The target is a biphenyl 2,3-dioxygenase from Sphingomonadales, or possibly one domain of it. Its binding site spans strands, loops and a little helix, mixing hydrophobic and charged side chains.

Target sequence: MKVQTDSDSLKPSYIAHFVIRTSRFAQTLRWYKDVLDAREVYRQPGLCFLTFDEEHHRVAIAEEADLRDFDETVAGIDHIALTMKSIAQLADFYERAKSKGILPFWCINHGPTTSLYYKDPNGSRIEFQCDQVSYPGGAAAFFESDEFARNPLGIEFDPEALFSRVRAGEAPEVILARADSLPR

Starting binder, a 92-residue minibinder: SDAQDQRDEDSAGHQFRMAMLYLRGVESGVEEGDFSAEERRAKFSQAVAALRAFIPRFLRARPDQQSPRVRRLKRRLARRLSRAVDEMARSI

The two are predicted to dock like this:
């Protein structure tokens, strides 16, 4: 009988949570509750903890006066990325956010992921994505492929067009395939 | 609308920044790596080709659905990127 223990690994198990500092507390709290379909797990004036799964909190919204919005010239986190379980779930997310007036600024098939990029009320970037169903040779092989070499950024798509194909029942592997053709 | 224009400008700016990061990353990787002269030329040539293919895709994306101010921004960003790509091409 072979027994392995977790004591052989000192790697973190997962990312626990992140914290949003904001001078726009009510607006930011509403935005994150809306896009994450999150519930409040703790609330006091100027502080709220949110979750969307079994973790005690995934996001904290913390008010501070007189903060400037996101500034691309200041070193820090470029964006946070969150995974939806499928292209169908990403489509449902897109429609729910759209119904609340929340629209993405960039929609792109990177190859390994199909991604929607949003800005929160502070200008910070949030990505919602789903993994490619399959890539021949696995995801790591994509970065060594001629496809990546020819187009390292990806192929933009129109979310209305892509998600209508999802709703029409097209196979996910067809929908998520990255096309080599240039946008016309 | 002004809101759509803002989203389109955000997209254009972000794409330009990602393309420049890719270009500068290739430059740094070649400078710091243990590559032969032939390998260095191949990496630069590959990046130049990829970005020269990107520029027309970037310019042509949704041309009928974007305002004149967005199209002007995209042309300006494309010219800046093209100049950086041409500089790399000359170094090959």
């Amino acid at each position: 009988m072979k027994v392995q223990t977790d004591s052989d690994s000192l790697k973190p198990s997962y990312i626990a949570h992140f914290v949003i500092r904001t001078s726009r507390f009510a607006q930011t709290l509403r935005w994150y509750k809306d896009v994450l379909d999150a519930r409040e797990v703790y609330r006091q004036p100027g502080l709220c903890f949110l979750t969307f799964d079994e973790e005690h909190h995934r996001v904290a919204i913390a008010e501070e006066a007189d903060l400037r919005d996101f500034d691309e010239t200041v070193a820090g986190i470029d964006h946070i990325a969150l995974t939806m379980k499928s292209i169908a779930q990403l489509a449902d997310f897109y429609e729910r956010a759209k119904s609340k007036g929340i629209l993405p600024f960039w929609c792109i098939n990177h190859g390994p992921t199909t991604s929607l990029y949003y800005k929160d009320p502070n200008g910070s970037r949030i990505e919602f994505q789903c993994d490619q169903v399959s890539y021949p040779g696995g995801a790591a092989a994509f970065f060594e492929s001629d496809e990546f070499a020819r187009n390292p950024l990806g192929i933009e798509f129109d979310p209305e067009a892509l998600f209508s194909r999802v709703r029409a029942g097209e196979a996910p592997e067809v929908i998520l395939a990255r096309a080599d053709s240039l946008p016309r | 609308s002004d809101a759509q224009d803002q989203r389109d400008e955000d997209s254009a700016g972000h794409q330009f920044r990602m393309a420049m990061l890719y270009l500068r990353g290739v430059e740094s990787g070649v400078e710091e790596g243990d590559f032969s002269a032939e390998e260095r030329r191949a990496k630069f040539s590959q990046a130049v080709a990829a970005l020269r293919a990107f520029i027309p895709r970037f310019l042509r994306a949704r041309p009928d659905q974007q305002s004149p101010r967005v199209r002007r921004l995209k042309r300006r960003l494309a010219r800046r990127l093209s100049r950086a790509v041409d500089e790399m091409a000359r170094s090959i």

Every structure and outcome here is a model's prediction, with no laboratory measurement behind it. Each variant makes swaps in the template, the best binder so far, and is compared with it.

Problem: Binder Ala19, in helix 1, grazes target Leu153. What does A19E do?

Solution: Predicted binding is much weaker. Glu19 lies against Leu153, and placing a charge beside that hydrocarbon side chain is probably costly.

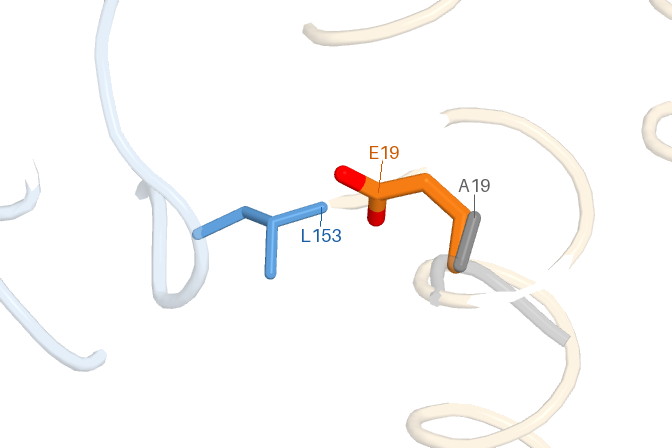
A19E beside target Leu153, with the old side chain gray, the new one orange and target residues blue. In every panel, a dashed line is a polar contact in that particular model; the description keeps to bonds found in a majority of the models.

Problem: Binder Arg17, in helix 1, forms salt bridges with target Glu72 and Asp78, near target Arg125. How does R17D fare?

Solution: It is expected to reduce affinity. Binder His14 gains a hydrogen bond to Arg125, but both bridges disappear and Asp17 probably repels Glu72.

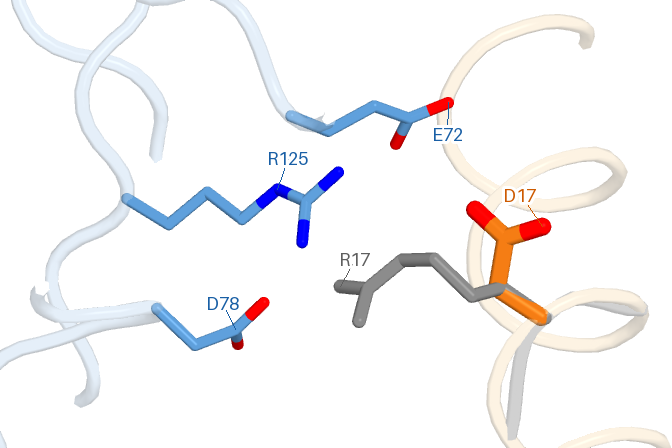
R17D with target Glu72, Asp78 and Arg125.

Problem: R17Y + A19G replaces both the bridging arginine and the alanine beside target Leu153. What follows?

Solution: The variant is far less likely to bind, by the model. Tyr17 only brushes target Glu72, and Gly19 brushes Leu153. Lost salt bridges and glycine's tendency to loosen helices could both contribute.

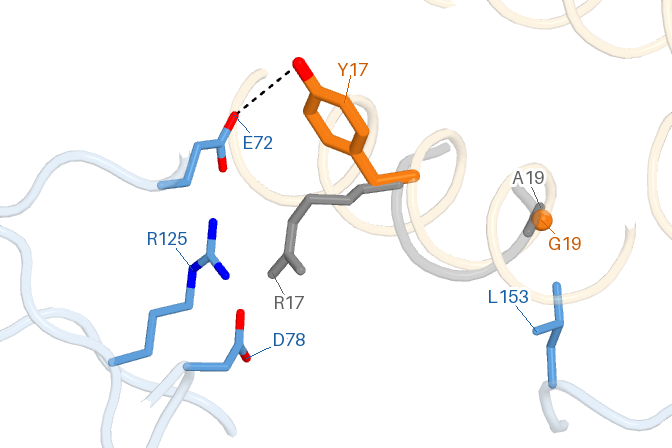
R17Y + A19G with target Glu72, Asp78, Arg125 and Leu153.

Problem: In helix 1, binder Arg7 rests on target Leu103 and Phe105, while binder Ser11 touches Phe105 and hydrogen-bonds to its backbone. What about R7W + S11K?

Solution: Predicted binding is greatly reduced, and the model cannot place the binder reliably. Lysine may be too long for serine's close approach, though either swap could be responsible.

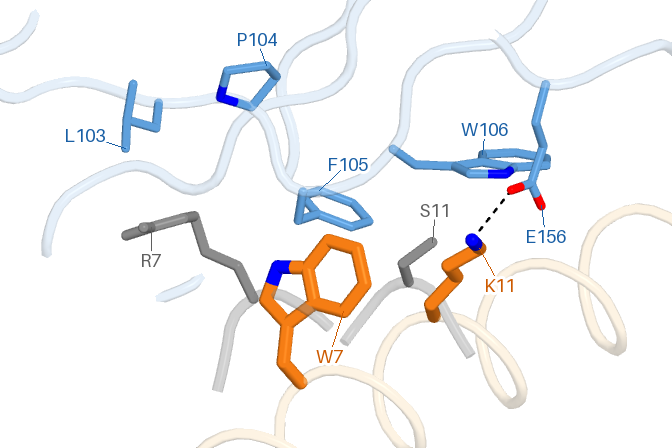
R7W + S11K near target Leu103, Phe105 and Trp106.

Problem: How does A19K, a positive charge where alanine skims target Leu153, compare with the template?

Solution: Predicted binding is far weaker, with no dependable binding arrangement. Since both charges fare badly here, this position may need a small, uncharged side chain.

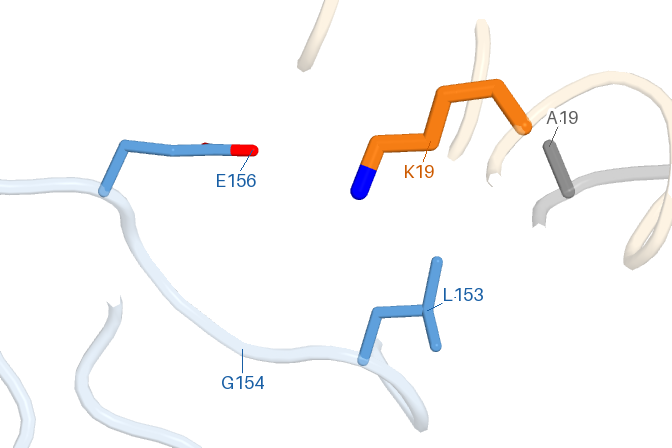
A19K near target Leu153, Gly154 and Glu156.

Problem: R17M + A19L puts hydrophobic residues at the salt-bridging position and the one beside target Leu153. What is expected?

Solution: A large drop in affinity is expected. Leu19 and binder Gln15 press against Leu153, but Met17 scarcely reaches target Glu72, Asp78 and Arg125. The extra packing apparently cannot replace the bridges, or leucine is itself too bulky.

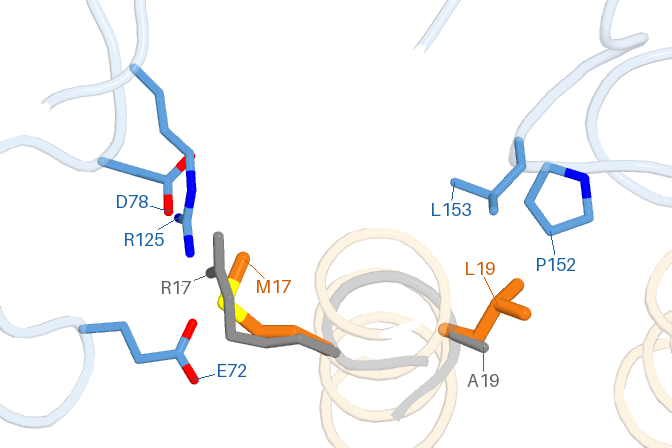
R17M + A19L with target Glu72, Asp78, Arg125 and Leu153.

Problem: Binder Phe54, in helix 2, sits against target Leu153, and binder Arg17 pairs with the target's acids. What does R17G + F54Q do?

Solution: By the model, binding becomes much less likely, and the binder's placement is uncertain. Removing salt bridges and a hydrophobic ring together may leave too little to anchor it.

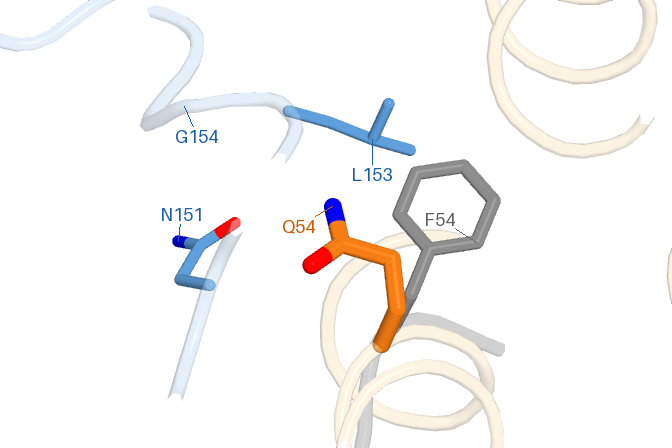
F54Q near target Asn151, Leu153 and Gly154.

Problem: Binder Asp10, in helix 1, touches target Phe105 and forms a salt bridge with target Lys119. Binder Ala61, in a loop, grazes target Glu156. How does D10S + A61L fare?

Solution: Predicted binding is reduced. Ser10 keeps Phe105 but offers Lys119 only a hydrogen bond, and Leu61 finds no lasting contact. The missing charge pair is a plausible cause, though not tested alone.

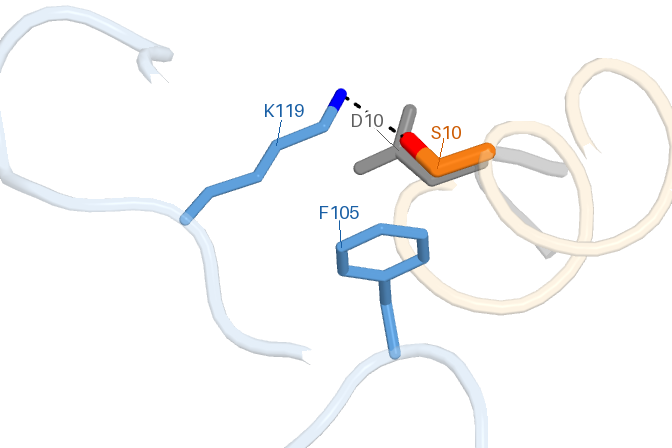
D10S with target Phe105 and Lys119.

Problem: Binder Arg7 lies on target Leu103 and Phe105, and binder Tyr22, in helix 1, on target Pro152. What follows from R7I + Y22F?

Solution: Predicted binding is much weaker. The model settles on no reliable complex, so contacts cannot show whether the shorter side chain or the missing hydroxyl matters.

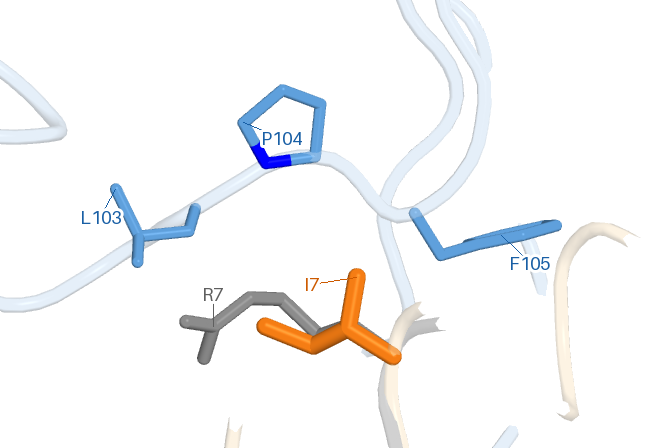
R7I near target Leu103, Pro104 and Phe105.

Problem: F54Y adds a hydroxyl to the binder ring that meets target Leu153. What happens?

Solution: The swap is expected to reduce affinity. Tyr54 still meets Leu153, so the contacts offer no explanation, though a polar group may suit this hydrophobic spot poorly.

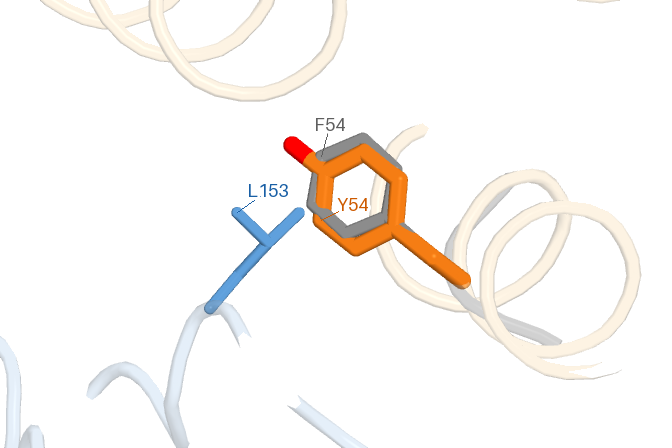
F54Y with target Leu153.

Problem: Binder His14, in helix 1, nestles against target Phe105, Trp106 and Arg125, while binder Ala61 brushes target Glu156. What does H14F + A61H do?

Solution: Predicted binding is improved, and this becomes the template. Phe14 keeps those neighbors and adds target Tyr117, binder Met18 now meets target Leu153, and His61 only skims Glu156. A more hydrophobic ring probably suits this aromatic cluster, although the swaps are not separated.

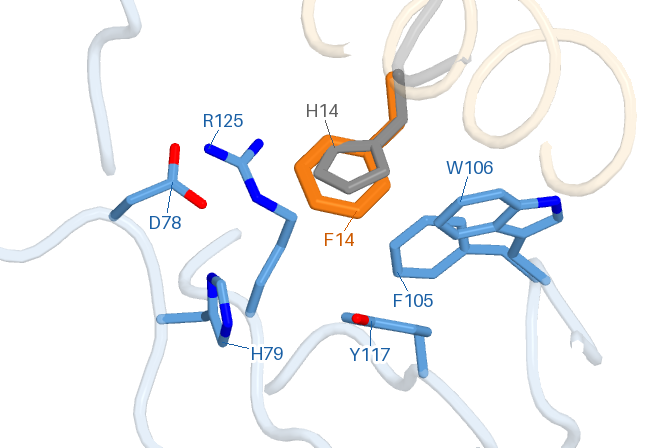
H14F with target Phe105, Trp106, Tyr117 and Arg125.

Problem: Binder Gly29, in helix 1, has no consistent contact with the target. How does G29H fare?

Solution: The variant is more likely to bind, by the model, and is the new template. His29 makes no consistent contact either, so the interface does not explain the gain. Replacing glycine may steady the helix.

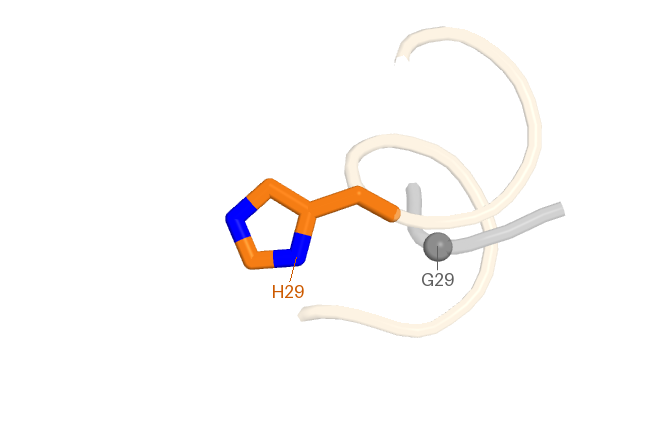
G29H, with no target residue close enough to draw.

Problem: Binder Met18, in helix 1, rests against target Leu153. What is expected of M18F?

Solution: Predicted binding is weaker, even though Phe18 touches target Trp106 and His110 as well as Leu153. A rigid ring may fit here less comfortably than flexible methionine.

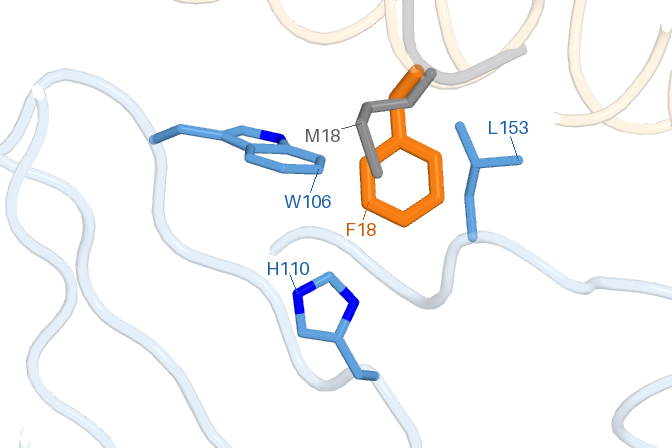
M18F with target Trp106, His110 and Leu153.

Problem: Neither binder Leu21, in helix 1, nor binder Pro56, in helix 2, steadily touches the target. What does L21W + P56E do?

Solution: The pair is expected to enhance affinity and joins the template. Trp21 reaches target Asp78, and binder Met18 extends to target Trp106 and His110, while Glu56 stays clear of the target. Broader packing, a helix freed of proline, or both could account for it.

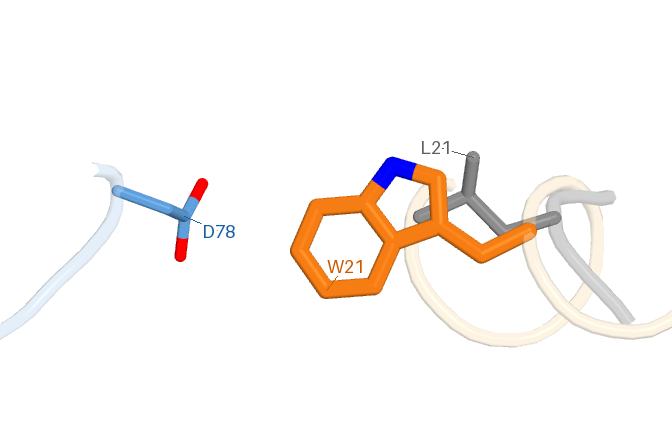
L21W with target Asp78.

Problem: Binder Tyr22 lies on target Pro152, and binder Arg57, in helix 2, hydrogen-bonds to target Asn151. What about Y22M + R57T?

Solution: Predicted binding is sharply reduced. Met22 touches Pro152 and target Leu153, but Thr57 loses hold of the target and binder Met18 leaves target His110. Losing the ring on proline or arginine's long reach could each matter.

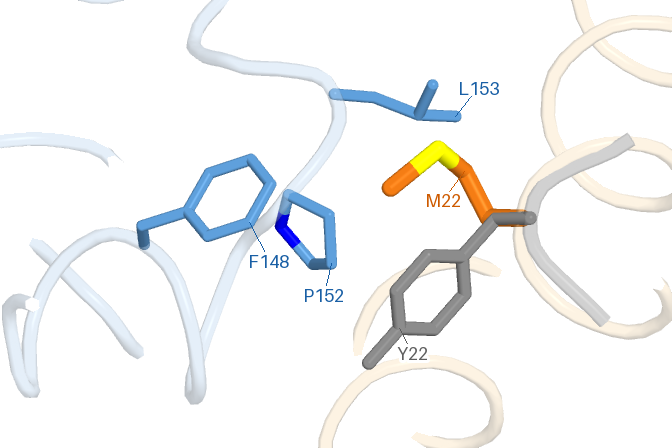
Y22M with target Phe148, Pro152 and Leu153.

Problem: Binder Ala37, in helix 2, makes no lasting target contact. How does A37P fare?

Solution: Predicted binding is essentially unchanged, and the template stays. Pro37 also sits off the interface, which may explain the tolerance, although binder Ala50 loses contact with target Pro152.

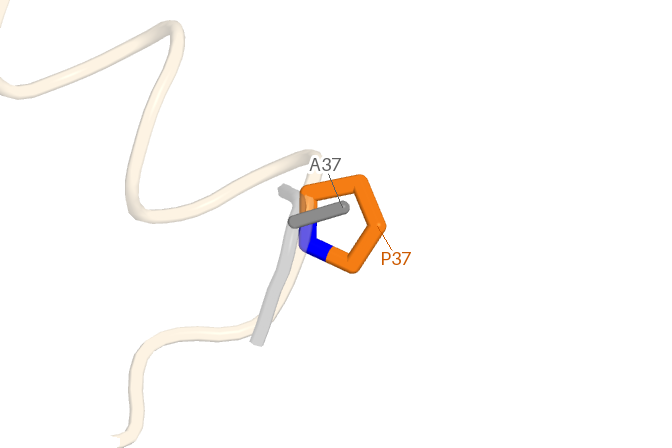
A37P, with no target residue in drawing range.

Problem: Binder Glu39 and Ser45, in helix 2, have no steady target partners. What follows from E39Q + S45A?

Solution: The variant is about as likely to bind, by the model, and is not adopted. Neither new residue engages the target. Binder Gln15 loses its hydrogen bond to target Glu156, suggesting that bond is dispensable.

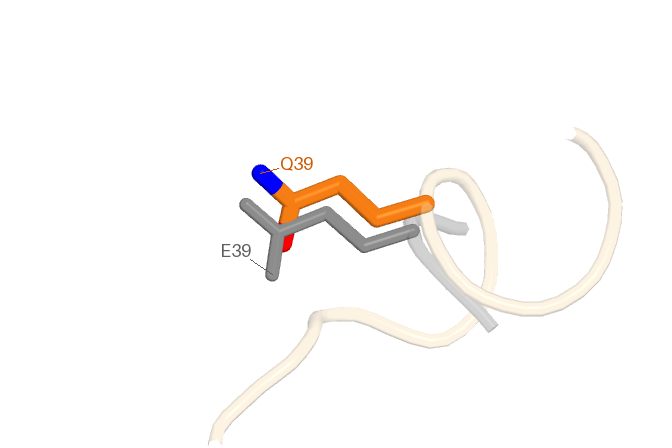
E39Q, with no target residue near enough to show.

Problem: Binder Phe14 contacts target Phe105, Trp106, Tyr117 and Arg125, and binder Arg57 bonds to target Asn151. What does F14V + R57H do?

Solution: Predicted binding is weaker. Val14 misses Tyr117, and His57 trades Asn151 for target Glu156, Leu182 and Pro183. Binder Ser11 also loses its hydrogen bond to the Phe105 backbone. Valine may underfill the aromatic cluster, but either swap could contribute.

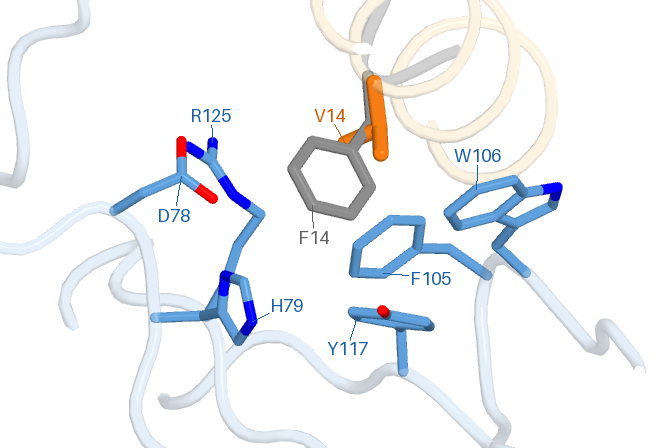
F14V with target Phe105, Trp106, Tyr117 and Arg125.

The best design carries H14F + L21W + G29H + P56E + A61H. Its interface is modelled with confidence, and its predicted binding is far stronger than the starting binder's.

Final binder: SDAQDQRDEDSAGFQFRMAMWYLRGVESHVEEGDFSAEERRAKFSQAVAALRAFIERFLRHRPDQQSPRVRRLKRRLARRLSRAVDEMARSI

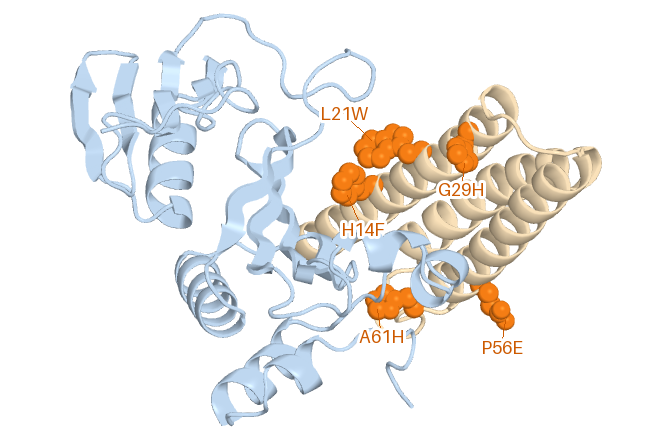
The final complex, with the target pale blue, the binder pale orange and the changed side chains as orange spheres.

The predictions favor a hydrophobic ring at binder position 14, among target Phe105, Trp106, Tyr117 and Arg125, with flexible Met18 alongside and Phe54 against target Leu153. Around this core they favor charge pairing: binder Arg17 facing target Glu72, and binder Asp10 facing target Lys119.

Binder Arg7 and Ser11 by target Phe105, Tyr22 on target Pro152, and Arg57 at target Asn151 appear worth keeping, as do the added Trp21, Glu56 and His61. The evidence for these, and for Asp10 and Phe14, comes only from paired swaps. His29 helps the prediction without a steady target contact.

The predictions argue against a charge at binder position 19, where alanine fares best, an acid at 17, phenylalanine at 18 and a hydroxyl on the ring at 54. Extra contacts alone do not ensure stronger predicted binding.